Interviewer: The target is a PEP-CTERM protein-sorting domain-containing protein from Oxalobacteraceae.

Target sequence: MKSSVLALVLSTVFASSAMAKDYTVELHQSKSNPHQWTGSFNLSQPTPMEGNYFSDTYTFSPVLDGEFKVNGGVINFYGFDSEQIQFSSVSLNHKALKLSNEDGESKARLGNISLSGPLTLQVSGFAGSSASYSGNFNITTAVPEPETYGMLLAGLGLVGAVARRRKAK

Starting minibinder: DTKEQRAVRRQAKKDIKKYRRVLRKKGYSGLVRFYLNQAILNHDNGNAFTAAYLLALTKAQIEAEQ

The predicted pose of the binder on its target:
């Protein structure tokens, strides 16, 4: 097995807050791939507002420059009803995450999209008294387009040769 | 995706299914749920090796709590 090396940066915030519904998630840059950043968190017992409703806001720090790709999501795995969260709205910078519910699992997922500027995640829903959920978001900073074209193929006409870009940092 | 990545991803999917059933039948600590949650999220995001690592942590923590 040659695949044992994980290019993993696991940055985790464990939050158990009875104070504020505003949290900061630290982004951790991978030492093995400086274009990759990860923000992870766990929240136990979301603070209810009215009934079992909750609304949590996560701000990611630092703010990364330029355009970047983001994917990730939040998940509530539960065995008992008191552990269940029913997500009603989850968004990152006003982009709605796709909600899904299976028996024992509530999830909101974001496919790979381009964003820029500060990241703010809003998580709202209805939570049991002992519920928790986790989040993980992966950010890839933009890889500059290759500056060199494949002019070596100019003599072959239109077929597969007009331009070639290479990606670089 | 390498052949290895695909094999690891398939195995991780099987392990996730197994541990979901285990945790639904028994109460385990928030740490076990945290590891499994992160494994599922990483698997969903295509991070097969990271998911496998987190599932090993899930297994180890379950065994420690038995």
């Amino acid at each position: 097995m040659k695949s044992s090396v994980l290019a993993l940066v696991l940055s985790t915030v464990f939050a158990s807050s009875a104070m504020a519904k505003d949290y900061t998630v630290e982004l951790h840059q991978s030492k093995s791939n400086p274009h990759q950043w990860t923000g992870s968190f766990n929240l136990s017992q979301p603070t209810p507002m009215e009934g079992n409703y909750f609304s949590d806001t996560y701000t990611f720090s630092p703010v990364l420059d330029g355009e970047f790709k983001v994917n990730g999501g939040v998940i509530n795995f539960y065995g008992f009803d008191s552990e269940q969260i029913q997500f009603s709205s989850v968004s990152l910078n006003h982009k709605a995450l796709k909600l899904s519910n299976e028996d024992g699992e509530s999830k909101a997922r974001l496919g790979n999209i381009s964003l820029s500027g500060p990241l703010t995640l809003q998580v709202s829903g209805f939570a049991g008294s002992s519920a928790s959920y986790s989040g993980n978001f992966n950010i890839t900073t933009a890889v500059p387009e290759p500056e060199t074209y494949g002019m070596l193929l100019a003599g072959l006409g239109l077929v597969g040769a007009v331009a070639r870009r290479r990606k670089a940092k | 995706d390498t052949k290895e990545q695909r094999a690891v991803r398939r195995q991780a999917k099987k392990d996730i299914k197994k541990y979901r059933r285990v945790l639904r039948k028994k109460g385990y600590s928030g740490l076990v749920r945290f590891y499994l949650n992160q494994a599922i999220l990483n698997h969903d995001n295509g991070n097969a090796f990271t998911a496998a690592y987190l599932l090993a942590l899930t297994k180890a923590q379950i065994e420690a709590e038995q």

Every structure and binding outcome here is a computational prediction, with no assay behind it.

The first round changes T to D at position 50, in the binder's third helix, where threonine has no stable target contact. Is the prediction beneficial, detrimental or neutral?

Designer: Neutral. Aspartate finds no lasting partner either, which probably explains why its charge matters little. The parent sequence, our best so far, keeps T50.

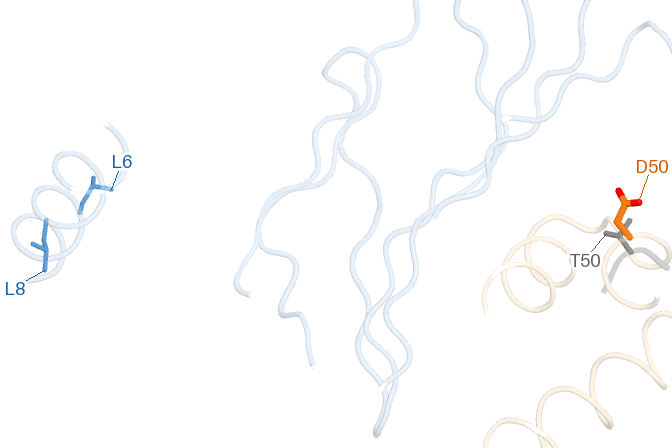
T to D at position 50, with the old side chain gray, the new one orange, and target L6 and L8 blue. Throughout, dashed lines are the polar contacts of just the one model drawn; the text goes by what most predictions agree on, which may be fewer bonds.

Interviewer: Next is N to V at position 37, in the second helix. The asparagine lies against target I75 and S134, hydrogen bonding to the serine. Which way does predicted binding move?

Designer: Sharply upward. The binder shifts, and valine touches target F77 as well as I75 and S134. Covering this largely hydrophobic patch seems to outweigh the lost hydrogen bond. V37 enters the parent sequence.

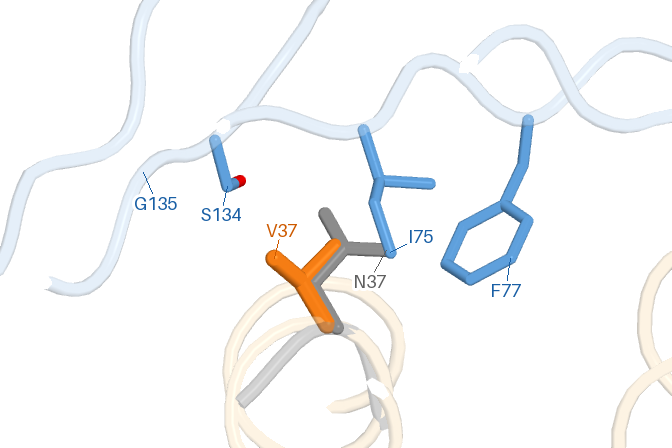
N to V at position 37 beside target I75, F77 and S134, with the old binder overlaid on the new pose.

Interviewer: Now R to K at position 24, in the first helix. Arginine forms a salt bridge with target D103 and hydrogen bonds to its backbone. True or false: predicted binding changes very little.

Designer: False; it deteriorates severely. No reliable pose emerges, so lysine's contacts are unknown. It retains the charge, suggesting that arginine's reach and multiple hydrogen bond donors matter. R24 stays.

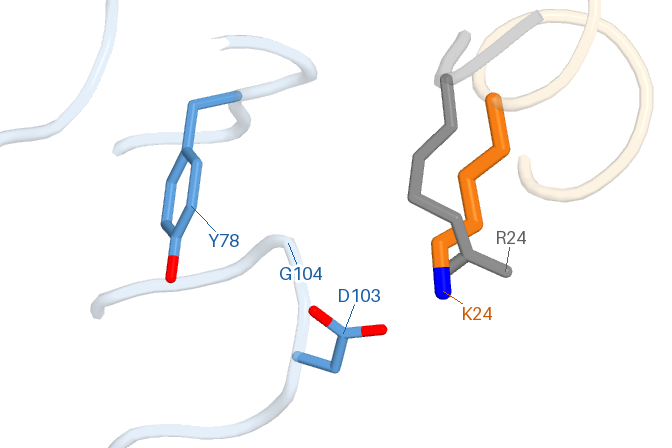
R to K at position 24, with target Y78, D103 and G104.

Interviewer: This round pairs G to R at position 27, a loop site without steady contacts, with V to N at position 37, where valine touches target I75, F77 and S134. What is the expected outcome?

Designer: Likely improved, and both are carried forward. In a shifted pose, R27 rests on target F80, hydrogen bonds to S82 and pairs with E83, while binder N37 regains its bond to target S134. Only R27 now differs from the start, so it accounts for the gain over that sequence, plausibly by anchoring the loop. Whether restoring asparagine helps is unresolved.

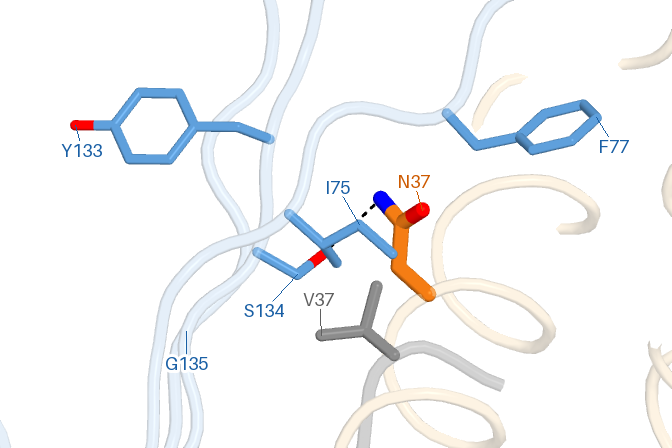
V to N at position 37, with target I75, F77 and S134.

Interviewer: Take R to F at position 24. Arginine currently touches target G79 and bonds to the backbone of D103. The predicted consequence?

Designer: Decline, and a large one. Phenylalanine sits against target G79 and G104, but its ring cannot donate that hydrogen bond, a likely cause. The parent sequence stands.

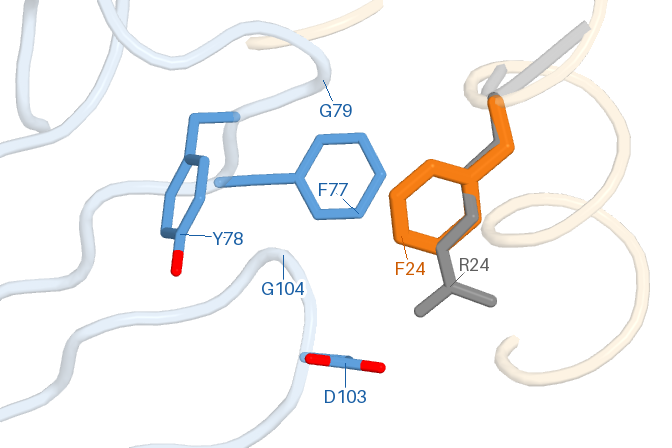
R to F at position 24 near target G79, D103 and G104, with the old binder overlaid on the new pose.

Interviewer: Next come R to M at position 27 and L to V at position 41. Arginine engages target F80, S82 and E83; leucine spans target strand segments G73 to I75 and S134 to N136. Beneficial, detrimental or neutral?

Designer: Strongly detrimental in the prediction, so neither is kept. Methionine touches target F80 and E83 without the polar bonds, and the shorter valine reaches only N136. Either loss could be responsible.

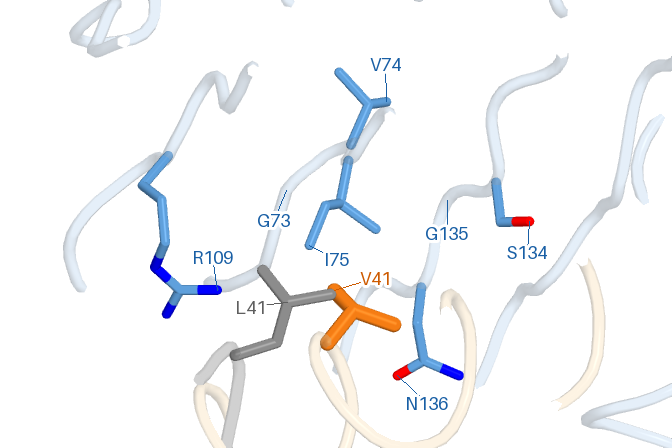
L to V at position 41, with target G73, I75, G135 and N136.

Interviewer: Consider R to K at position 20, in the first helix. Arginine contacts target F77 and pairs with E105, with the positive K107 nearby. Where does modelled binding go?

Designer: Upward. Lysine keeps target F77 and E105, adding a salt bridge to D103 and a hydrogen bond to its backbone. It apparently fits this acidic patch better while avoiding repulsion from K107. Binder K20 joins the parent sequence.

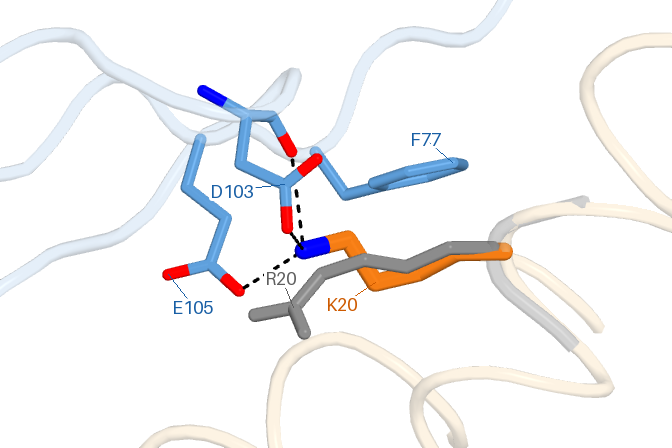
R to K at position 20 beside target F77, D103 and E105, with the old binder overlaid on the new pose.

Interviewer: Now R to P at position 24 and N to M at position 47. Arginine holds target D103, while the loop asparagine grazes target N138. True or false: little changes.

Designer: False; predicted binding falls steeply, and both are dropped. Proline meets target F77 and G79, and methionine still only brushes N138. The pose moves, and binder positions 20 and 24 both lose target D103. Proline, which can also distort helices, is the likelier cause, though it is not tested alone.

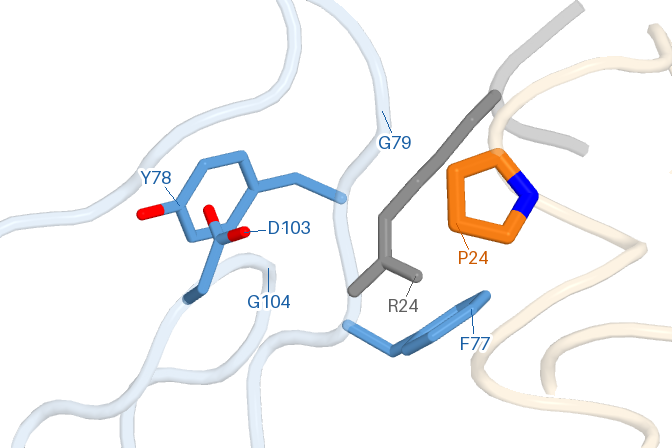
R to P at position 24, with target F77, G79 and D103.

Interviewer: What is expected from L to I at position 36 with L to A at position 54? The first leucine leans on target F77; the second has no persistent target contact.

Designer: Likely impaired binding, so both leucines stay. Isoleucine still touches target F77 and alanine has no partner, but binder K20 loses its hydrogen bond to target D103. Branching near the backbone or lost bulk might alter how the helices pack; the two effects cannot be separated.

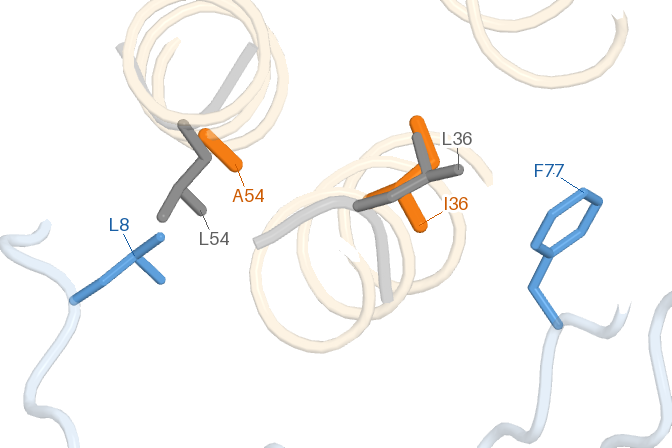
L to I at position 36 and L to A at position 54, with target L8 and F77.

Interviewer: Then F to N at position 49, in the third helix, where the ring makes no regular contact with the target. A verdict on the predicted effect?

Designer: None. Asparagine is similarly unengaged, so the ring appears dispensable for binding. The parent sequence is unchanged.

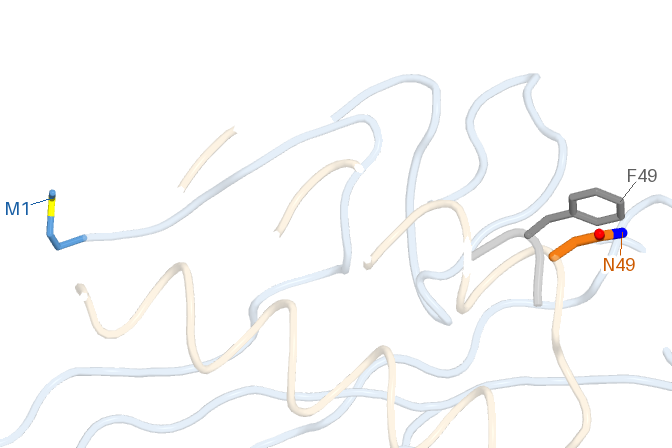
F to N at position 49, with target M1.

Interviewer: And F to L at position 49, replacing that same unpartnered ring: which label fits the prediction?

Designer: Neutral. Leucine gains no stable contact, so polar and hydrophobic residues both seem tolerated. F49 remains.

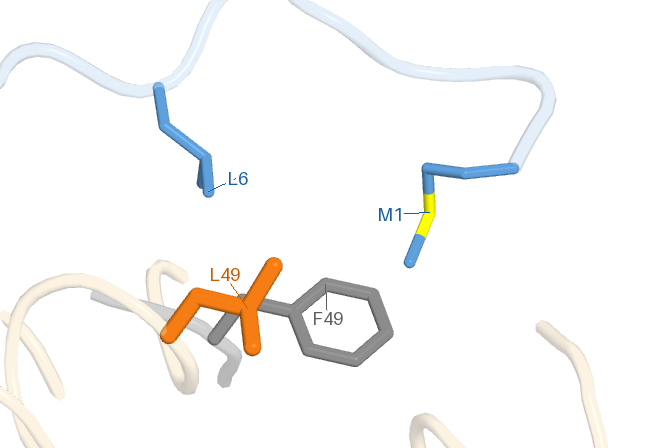
F to L at position 49, with target M1 and L6.

Interviewer: This round combines L to P at position 36, which touches target F77, with L to E at position 41, which covers target G73 to I75, G135 and N136. Which direction does binding take?

Designer: Far downward in the prediction, with no trustworthy pose to inspect. Proline may disrupt the second helix, and glutamate would put a charge where leucine fits closely against the strands. Either could suffice, and neither is retained.

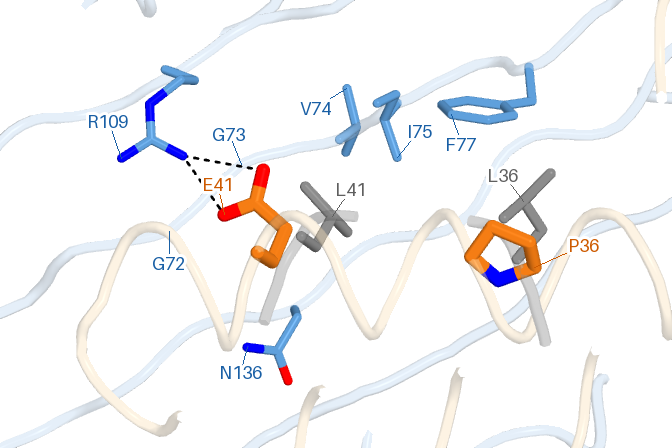
L to E at position 41 and L to P at position 36, with target G73, I75, F77 and N136.

Interviewer: Next, N to Q at position 37. Asparagine touches target I75 and hydrogen bonds to S134 and the F77 backbone. True or false: predicted binding hardly moves.

Designer: False; it deteriorates. Glutamine keeps both bonds, but binder F34 loses contact with target L43, S44 and S132. The extra length may nudge the helix out of place. Binder N37 stays.

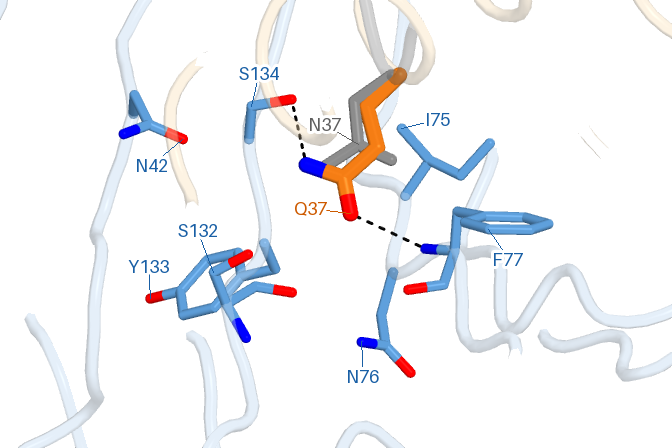
N to Q at position 37, with target I75, N76, F77 and S134.

Interviewer: Now G to N at position 30 and N to F at position 45, at opposite ends of the second helix. Glycine has no steady partner, and asparagine only skims target N71, G72, R109, N136 and N138. Your expected outcome?

Designer: Likely improved over the parent sequence, which takes both mutations. N30 hydrogen bonds to target S44 and S132, while binder F45 settles against target N71, G72 and R109. New polar bonds and a broad ring may secure both ends of the helix, but neither can be credited separately.

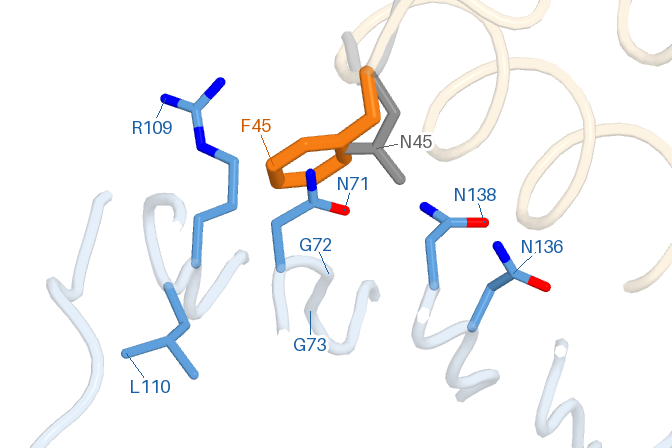
N to F at position 45, with target N71, G72 and R109.

Interviewer: How would you sum up L to H at position 23, where leucine rests against target F77?

Designer: A predicted decline. Histidine touches target F77 through F80 and hydrogen bonds to E83 and the G79 backbone. However, binder K20 loses its hold on target D103, so the added contacts may come at the cost of better ones. Binder L23 is retained.

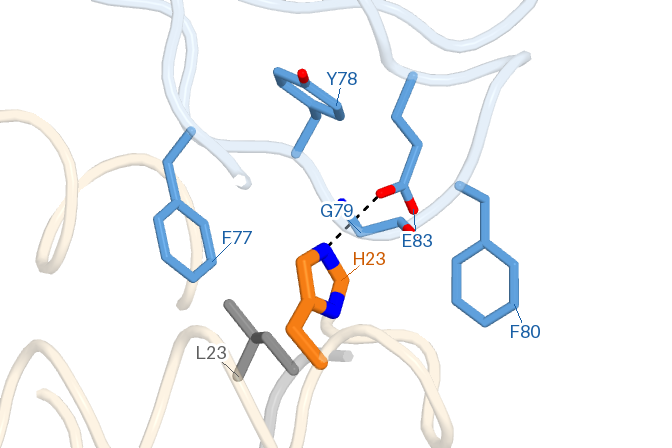
L to H at position 23, with target F77, G79, F80 and E83.

Interviewer: Choose a label for N to T at position 42, where the binder's asparagine just brushes target N136.

Designer: Neutral, as modelled. Threonine is equally peripheral, which may be why. Binder Q38 recovers a hydrogen bond to target N136 without evident benefit, and the parent sequence stands.

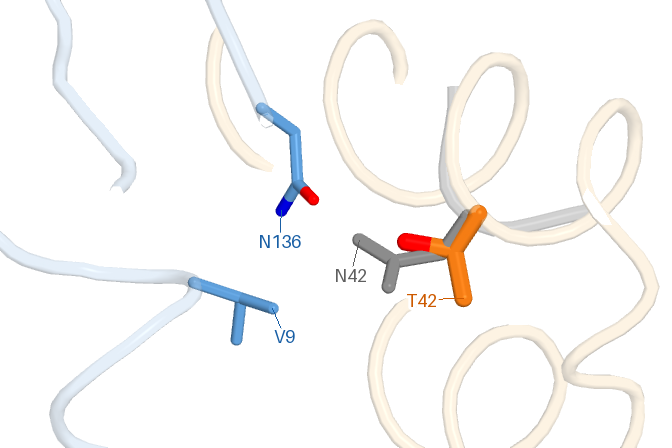
N to T at position 42, with target V9 and N136.

Interviewer: Next are K to D at position 26, which grazes target F80, and F to T at position 34, which covers target N42, L43, S44 and S132. Where does predicted binding move?

Designer: Nowhere; it stays about flat. Aspartate remains marginal, and threonine touches only target N42. The contacts do not explain why losing that much packing costs so little. Neither mutation is adopted.

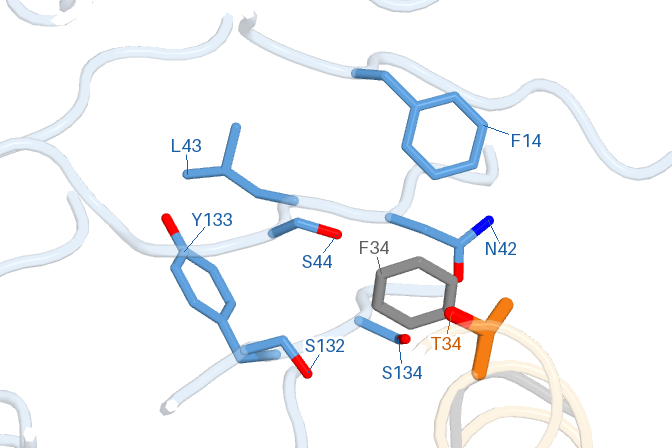
F to T at position 34, with target N42, L43, S44 and S132.

Interviewer: Take F to Y at position 34, on that same patch, with F to Y at position 49, which lacks a steady partner. True or false: expected binding changes very little.

Designer: True. Y34 touches target N42 and L43 and hydrogen bonds to the S44 backbone, perhaps offsetting reduced packing. Binder Y49 stays unengaged. Both phenylalanines remain.

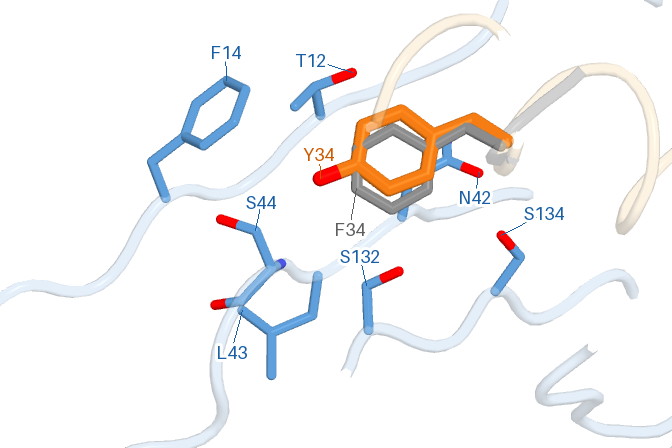
F to Y at position 34, with target N42, L43 and S44.

Interviewer: What is the expected result of F to Y at position 45, where the ring lies against target N71, G72 and R109?

Designer: Likely comparable, so F45 stays. Tyrosine preserves those contacts and adds hydrogen bonds to the target backbone at G72 and L110. These may merely repay the cost of taking its hydroxyl out of water.

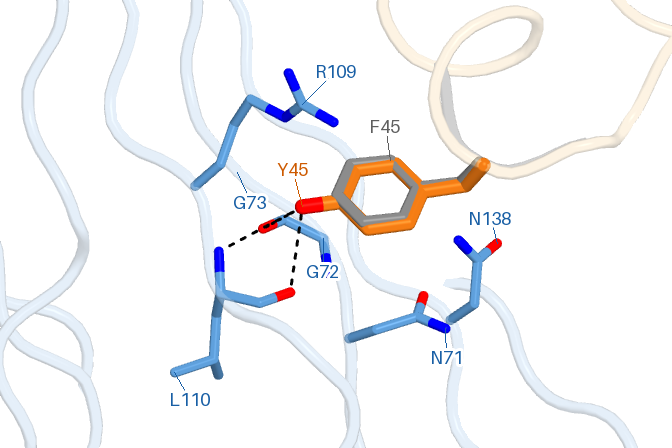
F to Y at position 45, with target N71, G72, R109 and L110.

Interviewer: Which design comes out best overall?

Designer: The one carrying K20, R27, N30 and F45: DTKEQRAVRRQAKKDIKKYKRVLRKKRYSNLVRFYLNQAILNHDFGNAFTAAYLLALTKAQIEAEQ

It is predicted to bind far better than the start, with a confidently modelled interface.

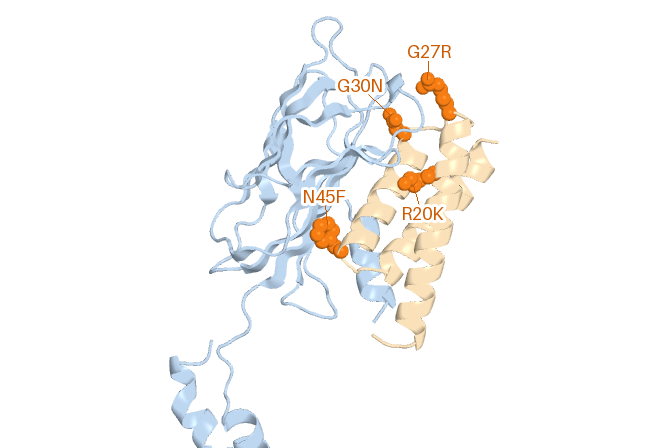
The final complex, with the target pale blue, the binder pale orange and side chains that differ from the start as orange spheres.

Interviewer: What does this target want from a binder?

Designer: The predictions favor positive side chains facing its acidic residues: lysine at binder position 20 for target D103 and E105, arginine at 24 for D103, and arginine at 27 for E83. Shape matters alongside charge, since positions 20 and 24 prefer different basic residues.

Along the target's strands, they favor leucine at binder position 23 and support keeping it at 36 and 41, though those two change only in paired mutations. Position 37 suits a compact residue: valine beats asparagine in the starting design but is untested with R27, while the longer glutamine does worse than asparagine. A hydrogen bonding residue at 30 and an aromatic ring at 45 are favored together. Positions 26, 34, 42, 49 and 50 tolerate the substitutions tried.

The predictions argue against replacing R24 or putting histidine at 23 and, less directly, against proline in the contacting helices or a smaller or charged residue at 41. Extra hydrogen bonds alone do not assure better predicted binding, especially when existing anchors are disturbed.